# Mutating a minibinder against RsbW

The target was the serine-protein kinase RsbW from Rhodococcus.

Target sequence: MAEVDEVTQMKTRSGVPVVLRVAAEFEQLPVVRAVAETLAVLGDFTLDDVADVKLAVDEVCSELIAAAQPSSELTCSFAVAENALHVTIGGFLTRAGVPNRESFGWHVLETLMDTVSVTEGPRDDAIGVRGVTVDLVKHRGTL

Starting minibinder sequence: SEEEGLTEEEVMENKRGILRYLLGKKPEYSPRIDEIVASDELGDFYMEEVFGSKRKKKLLRLYKEEKRRQ

The two are predicted to dock like this:
Amino acid sequence: MAEVDEVTQMKTRSGVPVVLRVAAEFEQLPVVRAVAETLAVLGDFTLDDVADVKLAVDEVCSELIAAAQPSSELTCSFAVAENALHVTIGGFLTRAGVPNRESFGWHVLETLMDTVSVTEGPRDDAIGVRGVTVDLVKHRGTL
Amino acid sequence: SEEEGLTEEEVMENKRGILRYLLGKKPEYSPRIDEIVASDELGDFYMEEVFGSKRKKKLLRLYKEEKRRQ
Repeated sequence: MAEVDEVTQMKTRSGVPVVLRVAAEFEQLPVVRAVAETLAVLGDFTLDDVADVKLAVDEVCSELIAAAQPSSELTCSFAVAENALHVTIGGFLTRAGVPNRESFGWHVLETLMDTVSVTEGPRDDAIGVRGVTVDLVKHRGTL
Repeated sequence: SEEEGLTEEEVMENKRGILRYLLGKKPEYSPRIDEIVASDELGDFYMEEVFGSKRKKKLLRLYKEEKRRQ
């Protein structure tokens, strides 16, 4: 074990995800980006990887916010693992098919991240929404 | 730029499209997005600042392909 950067390794080795809840509003994007950037930097990802993560998080949040139930929240979870950053972004949406997998934004996500996937839950007919979760993975030293 | 099969006009048009799509809903850019895309200097600045040279080339190619699919 290298003795350099002991504080950073201790934070990384805790393995506890950092969870962020924000209003599903475009005004919250800078906050989400700042948290994503900080955690990727502390996780020793390259500056290029950090930029990719920031853009991907920004795009996913933008897609979810555009379809979000009014007054709902986004829940963002960031977990720095041994060889990857795992990001999960969830929201409650009023439309199906979001994120749109045929959109330019989706293709951008696929270019930026190593894995992109979406889980869409059943529609809650009582309140007219469905939960959607987007999972993003960025490996260290990507191609 | 070996992957660049675009005319100068096409590059400018695609740059404007990318900026509007990716920045136009963000609060720090949306009030000024028309100004940003109307100026070559501002458009180039924001393409570099936000995306960097590595991603700029990829985004232009992706956007060209996206337009073909439509």

All structures and effects on binding described here were predicted by a model, and none was measured in a laboratory.

## L22F

The first candidate, L22F in binder helix 1, was superior to the starting design by the score. Leucine had touched only target F104, whereas phenylalanine also reached target L55, E59 and V108. The larger ring probably filled this mostly hydrophobic patch more completely. This candidate became the template, the best design so far and the basis for further mutation.

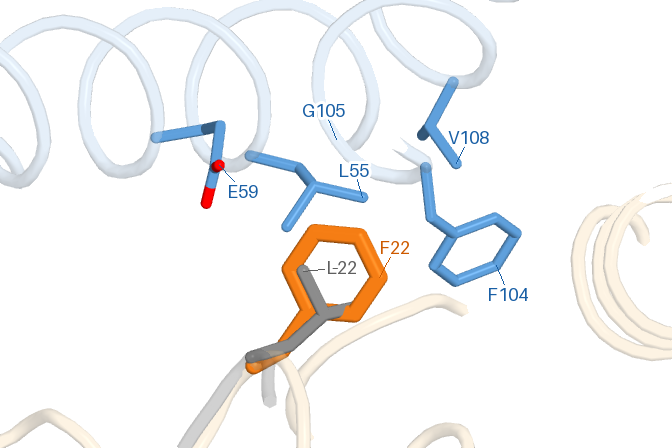
L22F is shown with the old side chain in gray, the new one in orange, and target L55, E59, F104 and V108 in blue. Throughout, dashed lines are the polar contacts of just the one model drawn; the description keeps to bonds found in a majority of the models.

## L62M

In helix 4, L62M left predicted affinity about where it was. Methionine kept leucine's contacts with target V108 and T111 and added H107, while binder I18 lost touch with target F104. The gain and loss may have offset each other, and the template kept leucine.

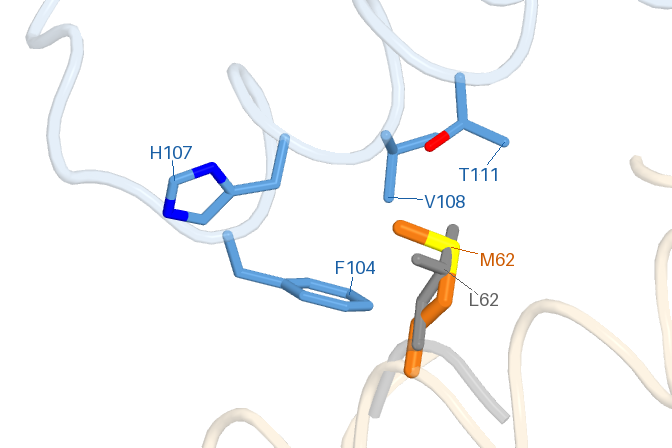
L62M is shown beside target F104, H107, V108 and T111.

## E66W

E66W, also in helix 4, was expected to enhance affinity greatly. Glutamate had simply rested against target F104. Tryptophan lay against target S103, F104 and H107 and hydrogen-bonded to the backbone of E102 and S103. Binder Y21 also gained contacts with target E59 and S103, although binder E28 lost its salt bridge to target R33.

A broad ring system that can also donate a hydrogen bond seems well suited to this meeting of aromatic side chains and accessible backbone. W66 joined F22 in the template.

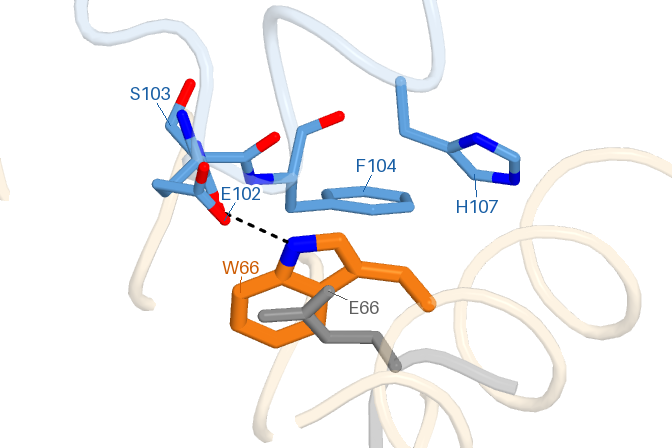
E66W appears with target E102, S103, F104 and H107.

## K26F

The loop mutation K26F was far inferior to the template by the score. Lysine had touched target F26 and formed a salt bridge with target D58, despite the like charge of target R33 nearby. The new ring met target L29 and D58 but could not pair with the acid's charge, a likely cost. Lysine stayed.

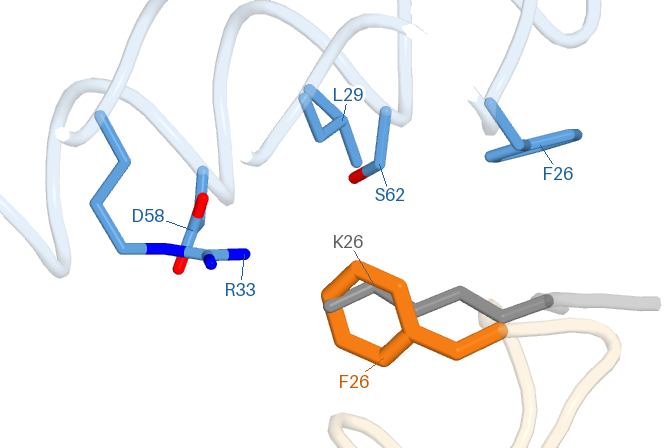
K26F is drawn among target F26, L29, R33, D58 and S62.

## F22R

A large reduction in affinity was predicted for F22R. Arginine found no stable partner where phenylalanine had met target L55, E59 and F104, and binder K25 lost a salt bridge to target E63. A charged group was probably a poor match for this largely nonpolar patch, and the mutation was dropped.

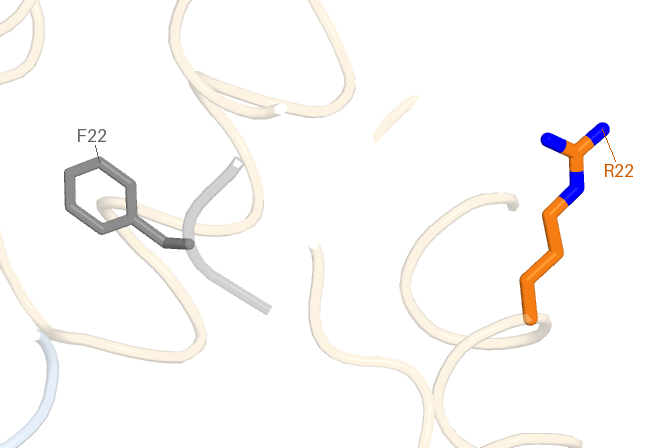
F22R is shown with the old binder laid onto the new pose and no target residue near enough to draw.

## P27I

By the score, the candidate with P27I in the binder loop was greatly inferior. Proline had leaned on target F26, while isoleucine touched target E27 instead. Binder Y21 lost its hold on target S103, and binder F22 lost target E59. Proline's rigid backbone may have helped to position the loop and the preceding helix, and it remained in the template.

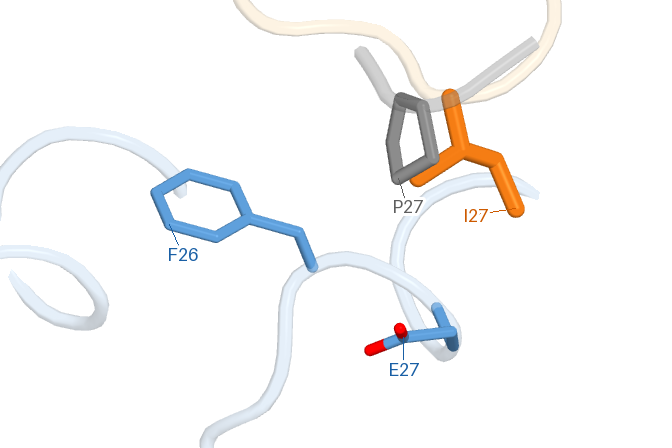
P27I is shown near target F26 and E27, with the old binder laid onto the new pose.

## P27V

P27V was expected to reduce affinity, though less severely than P27I. Valine likewise traded target F26 for E27, and binder Y21 again parted from target S103. Both substitutions restored the salt bridge between binder E28 and target R33, yet neither matched proline or was kept.

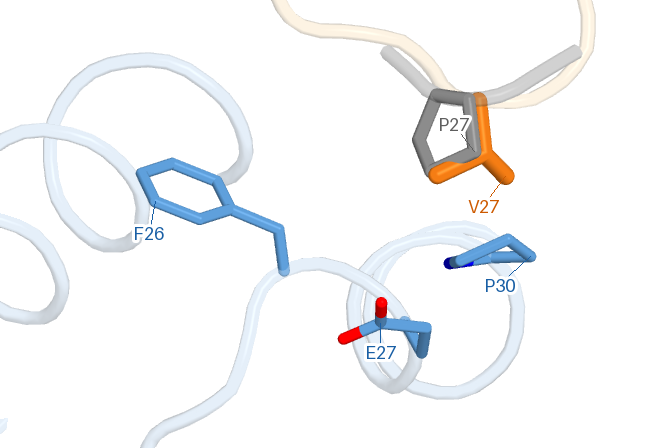
P27V appears with target F26, E27 and P30, with the old binder overlaid on the new pose.

## W66M

W66M produced a candidate far inferior by the score. Methionine retained only target F104, giving up tryptophan's backbone hydrogen bonds and its contacts with target S103 and H107. Hydrophobic character alone was apparently not enough here, so W66 stayed.

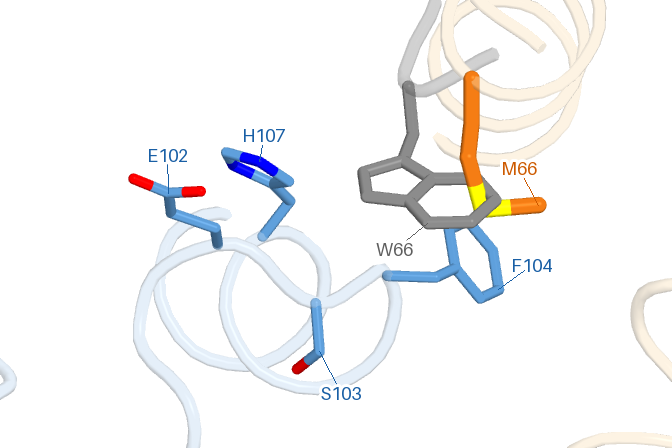
W66M is drawn beside target E102, S103, F104 and H107.

## F22I/F51S

Together, F22I and F51S were expected to reduce affinity sharply. Both phenylalanines had touched target L55, from helices 1 and 3 respectively, and neither replacement made lasting contact with the target. Binder Y21 also lost hydrogen bonds to target S103 and G105. Poorer hydrophobic packing was a plausible cause, but the penalty could not be divided between the mutations. Neither was carried forward.

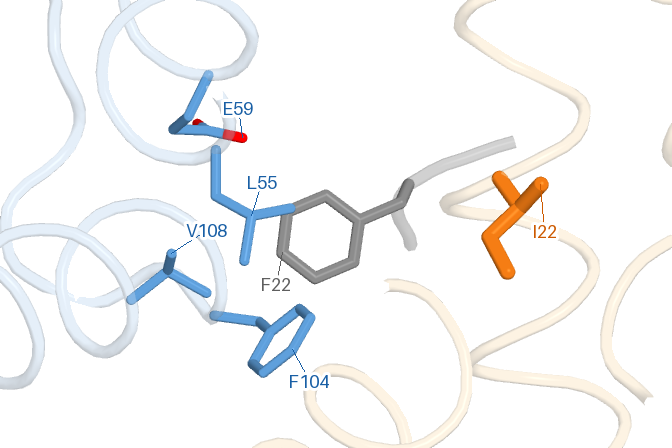
The F22I mutation is shown with target L55, E59, F104 and V108.

## L62Y/R69E

The helix 4 pair L62Y/R69E was inferior by the score. Leucine had lain against target H107, V108 and T111, while tyrosine met F104, T111 and L112 and made a backbone hydrogen bond with H107. At binder position 69, arginine's hydrogen bond to target H107 gave way to a glancing contact. Either mutation could have been responsible, and both were set aside.

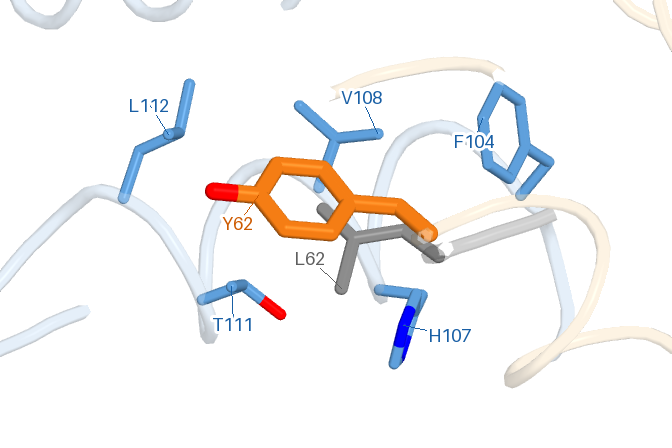
The L62Y mutation is shown among target F104, H107, V108, T111 and L112.

## K54Y

With K54Y in helix 4, predicted affinity was reduced. Tyrosine still touched target D48 but could not reproduce lysine's salt bridge to it, and binder W66 lost its hydrogen bond to the backbone of target S103. Charge pairing seemed to matter more than contact alone, and the template kept K54.

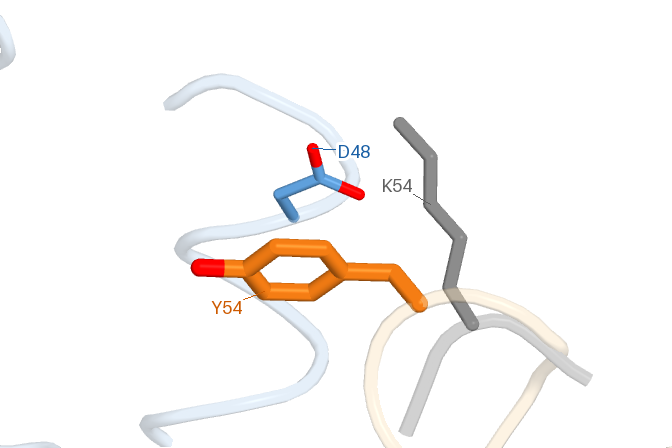
K54Y is drawn next to target D48.

## F22V

F22V proved inferior to the template by the score and was not kept. Valine held none of the ring's contacts with target L55, E59 and F104. No other contacts changed, suggesting that the side chain was simply too short to reach the patch.

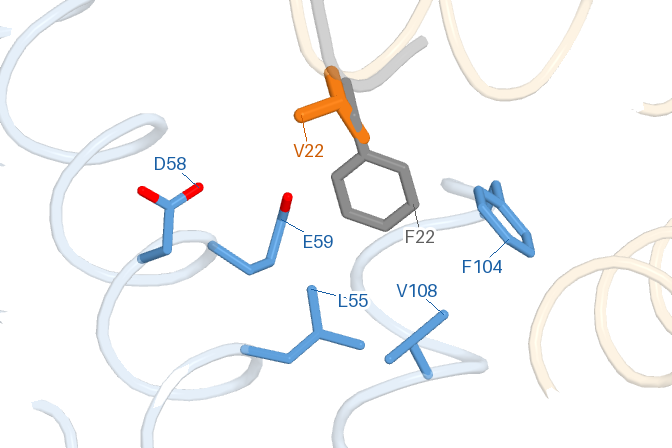
F22V appears with target L55, D58, E59, F104 and V108.

## K26T

K26T was expected to reduce affinity greatly. Threonine made no persistent contact, so both the salt bridge to target D58 and the contact with target F26 disappeared. Taken with K26F, this suggested that lysine's reach and positive charge were both useful. The template was unchanged.

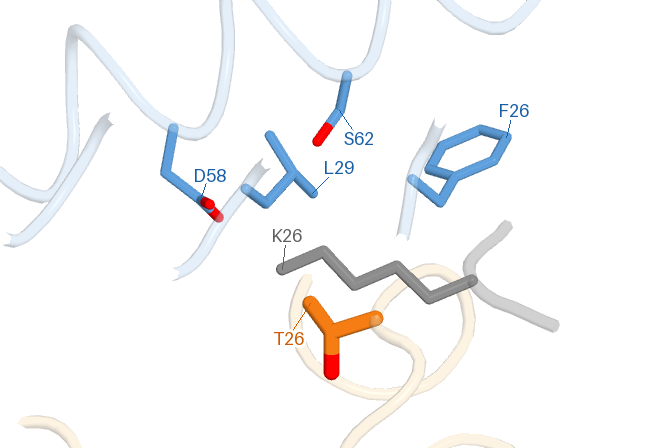
K26T is shown with target F26, L29, D58 and S62.

## I18W

In helix 1, I18W was far inferior by the score and was discarded. Tryptophan kept isoleucine's contact with target F104 and added V108, so the local contacts did not explain the result. Elsewhere, binder K54 lost its salt bridge to target D48, and binder K58 lost target L112. The bulky ring may have disturbed the seating of helix 4.

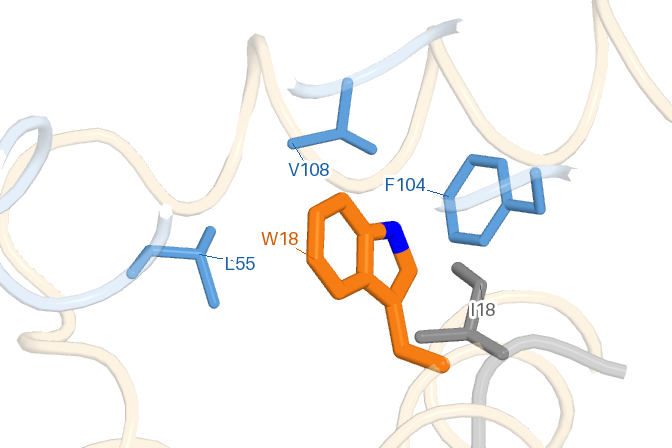
I18W is drawn beside target L55, F104 and V108.

## Y21N

Reduced affinity was expected from Y21N, also in helix 1. Asparagine preserved the contact with target F104 and the hydrogen bond to the backbone of G105, but lacked tyrosine's hydrogen bonds to target E59 and S103. It was probably too small to span all these partners, and Y21 remained.

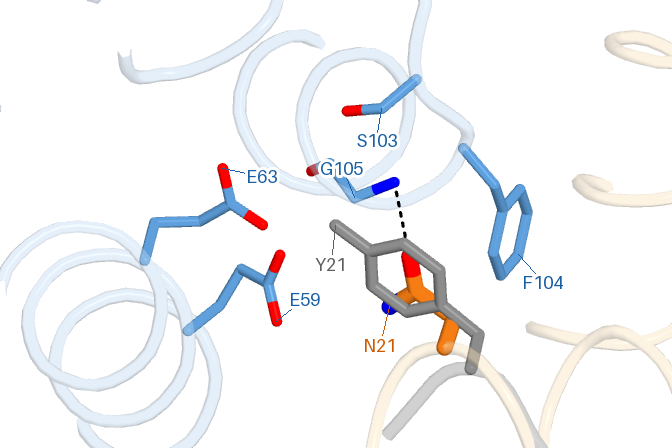
Y21N appears among target E59, E63, S103, F104 and G105.

## K26F/R69D

Combining K26F with R69D gave a candidate inferior by the score. The salt bridge to target D58 was lost, and the new phenylalanine lay against target F26, S62, I65 and A66. Aspartate did not replace arginine's hydrogen bond to target H107. New hydrogen bonds from binder Y21 to target E63 and from binder K25 to target S62 may explain why the setback was smaller than for K26F alone. The pair was not adopted.

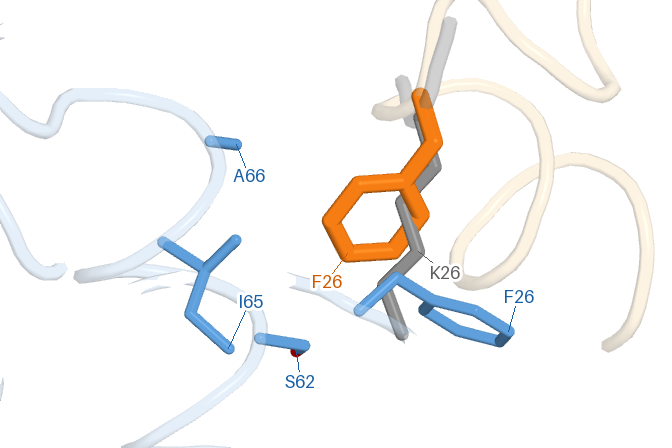
The K26F mutation is shown near target F26, S62, I65 and A66, with the old binder laid onto the new pose.

## W66R

W66R was greatly inferior by the score. The model could not place this candidate with confidence, so its contacts offered no explanation. Losing tryptophan's fit against target E102, S103, F104 and H107 was a plausible cause, and the template retained W66.

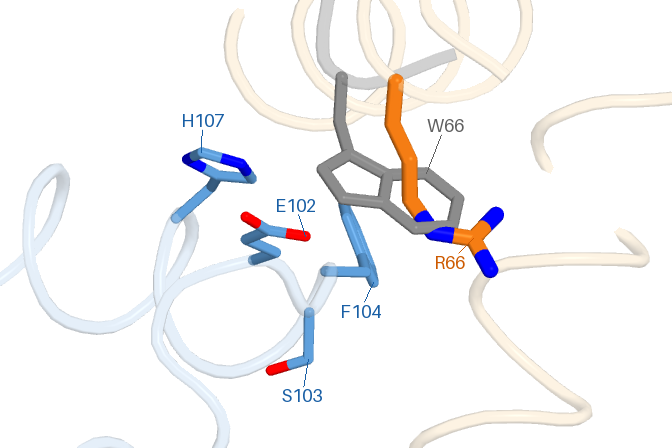
W66R is drawn with target E102, S103, F104 and H107.

## R55M/L62M

The helix 4 pair R55M/L62M was expected to enhance affinity. Binder R55 had touched target A51, formed a salt bridge with D52 and hydrogen-bonded to the backbone of D48. Methionine exchanged the polar links for close contact with target A51, D52, L55 and L112. Binder M62 kept leucine's partners and added target F104, L112 and a backbone hydrogen bond with H107, while binder L59 also reached target F104.

L62M alone had been neutral on an earlier template, which pointed to R55M or to cooperation between the methionines, perhaps around target L112. Both entered the template.

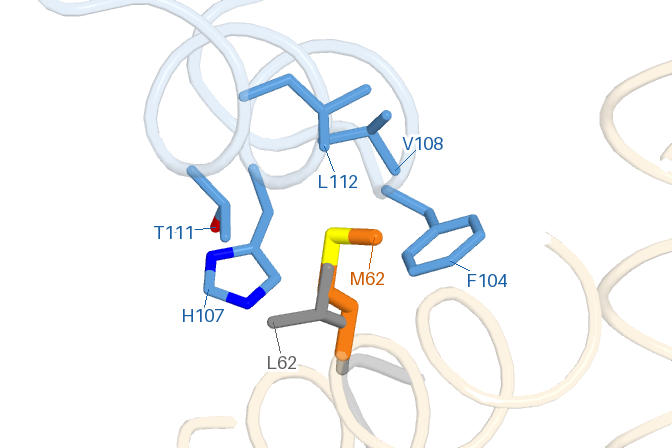
The L62M mutation is shown with target F104, H107, V108, T111 and L112.

## G5E

G5E was about level with the template by the score. Neither glycine nor glutamate engaged the target consistently from this loop near the binder's N-terminus, which fitted the neutral result. Glycine was kept.

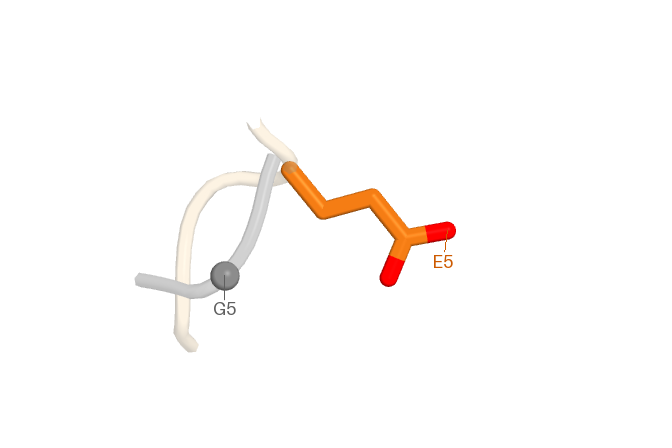
G5E is shown with the old binder overlaid on the new pose and no target residue close enough to draw.

## The final design

The best design overall carried L22F/R55M/L62M/E66W. It was far superior to the starting design by the score, and its interface was predicted with confidence.

Final minibinder sequence: SEEEGLTEEEVMENKRGILRYFLGKKPEYSPRIDEIVASDELGDFYMEEVFGSKMKKKLLRMYKEWKRRQ

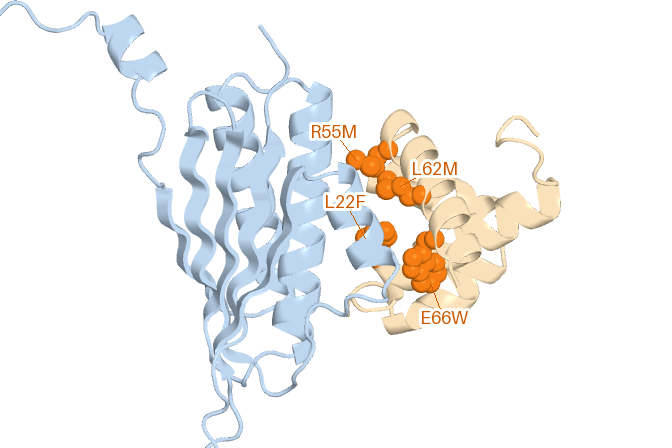
The whole final complex is shown with the target in pale blue, the binder in pale orange, and side chains that differ from the start as orange spheres.

## What RsbW wants from a binder

The predictions favored broad coverage of the hydrophobic surface formed by target L55, F104, V108 and L112. On the binder, that meant phenylalanine at 22 and the methionine pair at 55 and 62, supported by I18, F51, L59 and Y63. Beside target S103, they favored aromatic side chains that also form hydrogen bonds: tyrosine at binder position 21 and, especially, tryptophan at 66.

Around this core, the preferred binder residues were lysines at 26 and 54, facing target D58 and D48, and proline at 27 against target F26. Not every salt bridge was needed, since those of binder E28 and R55 were lost in candidates with higher predicted affinity.

The predictions argued against smaller or charged residues at binder position 22, shortening Y21, replacing W66 with a flexible chain, exchanging P27 for a branched residue, and removing the charge at 26 or 54. Added bulk was favored only in certain places: tryptophan was expected to enhance affinity greatly at position 66 and to reduce it greatly at 18.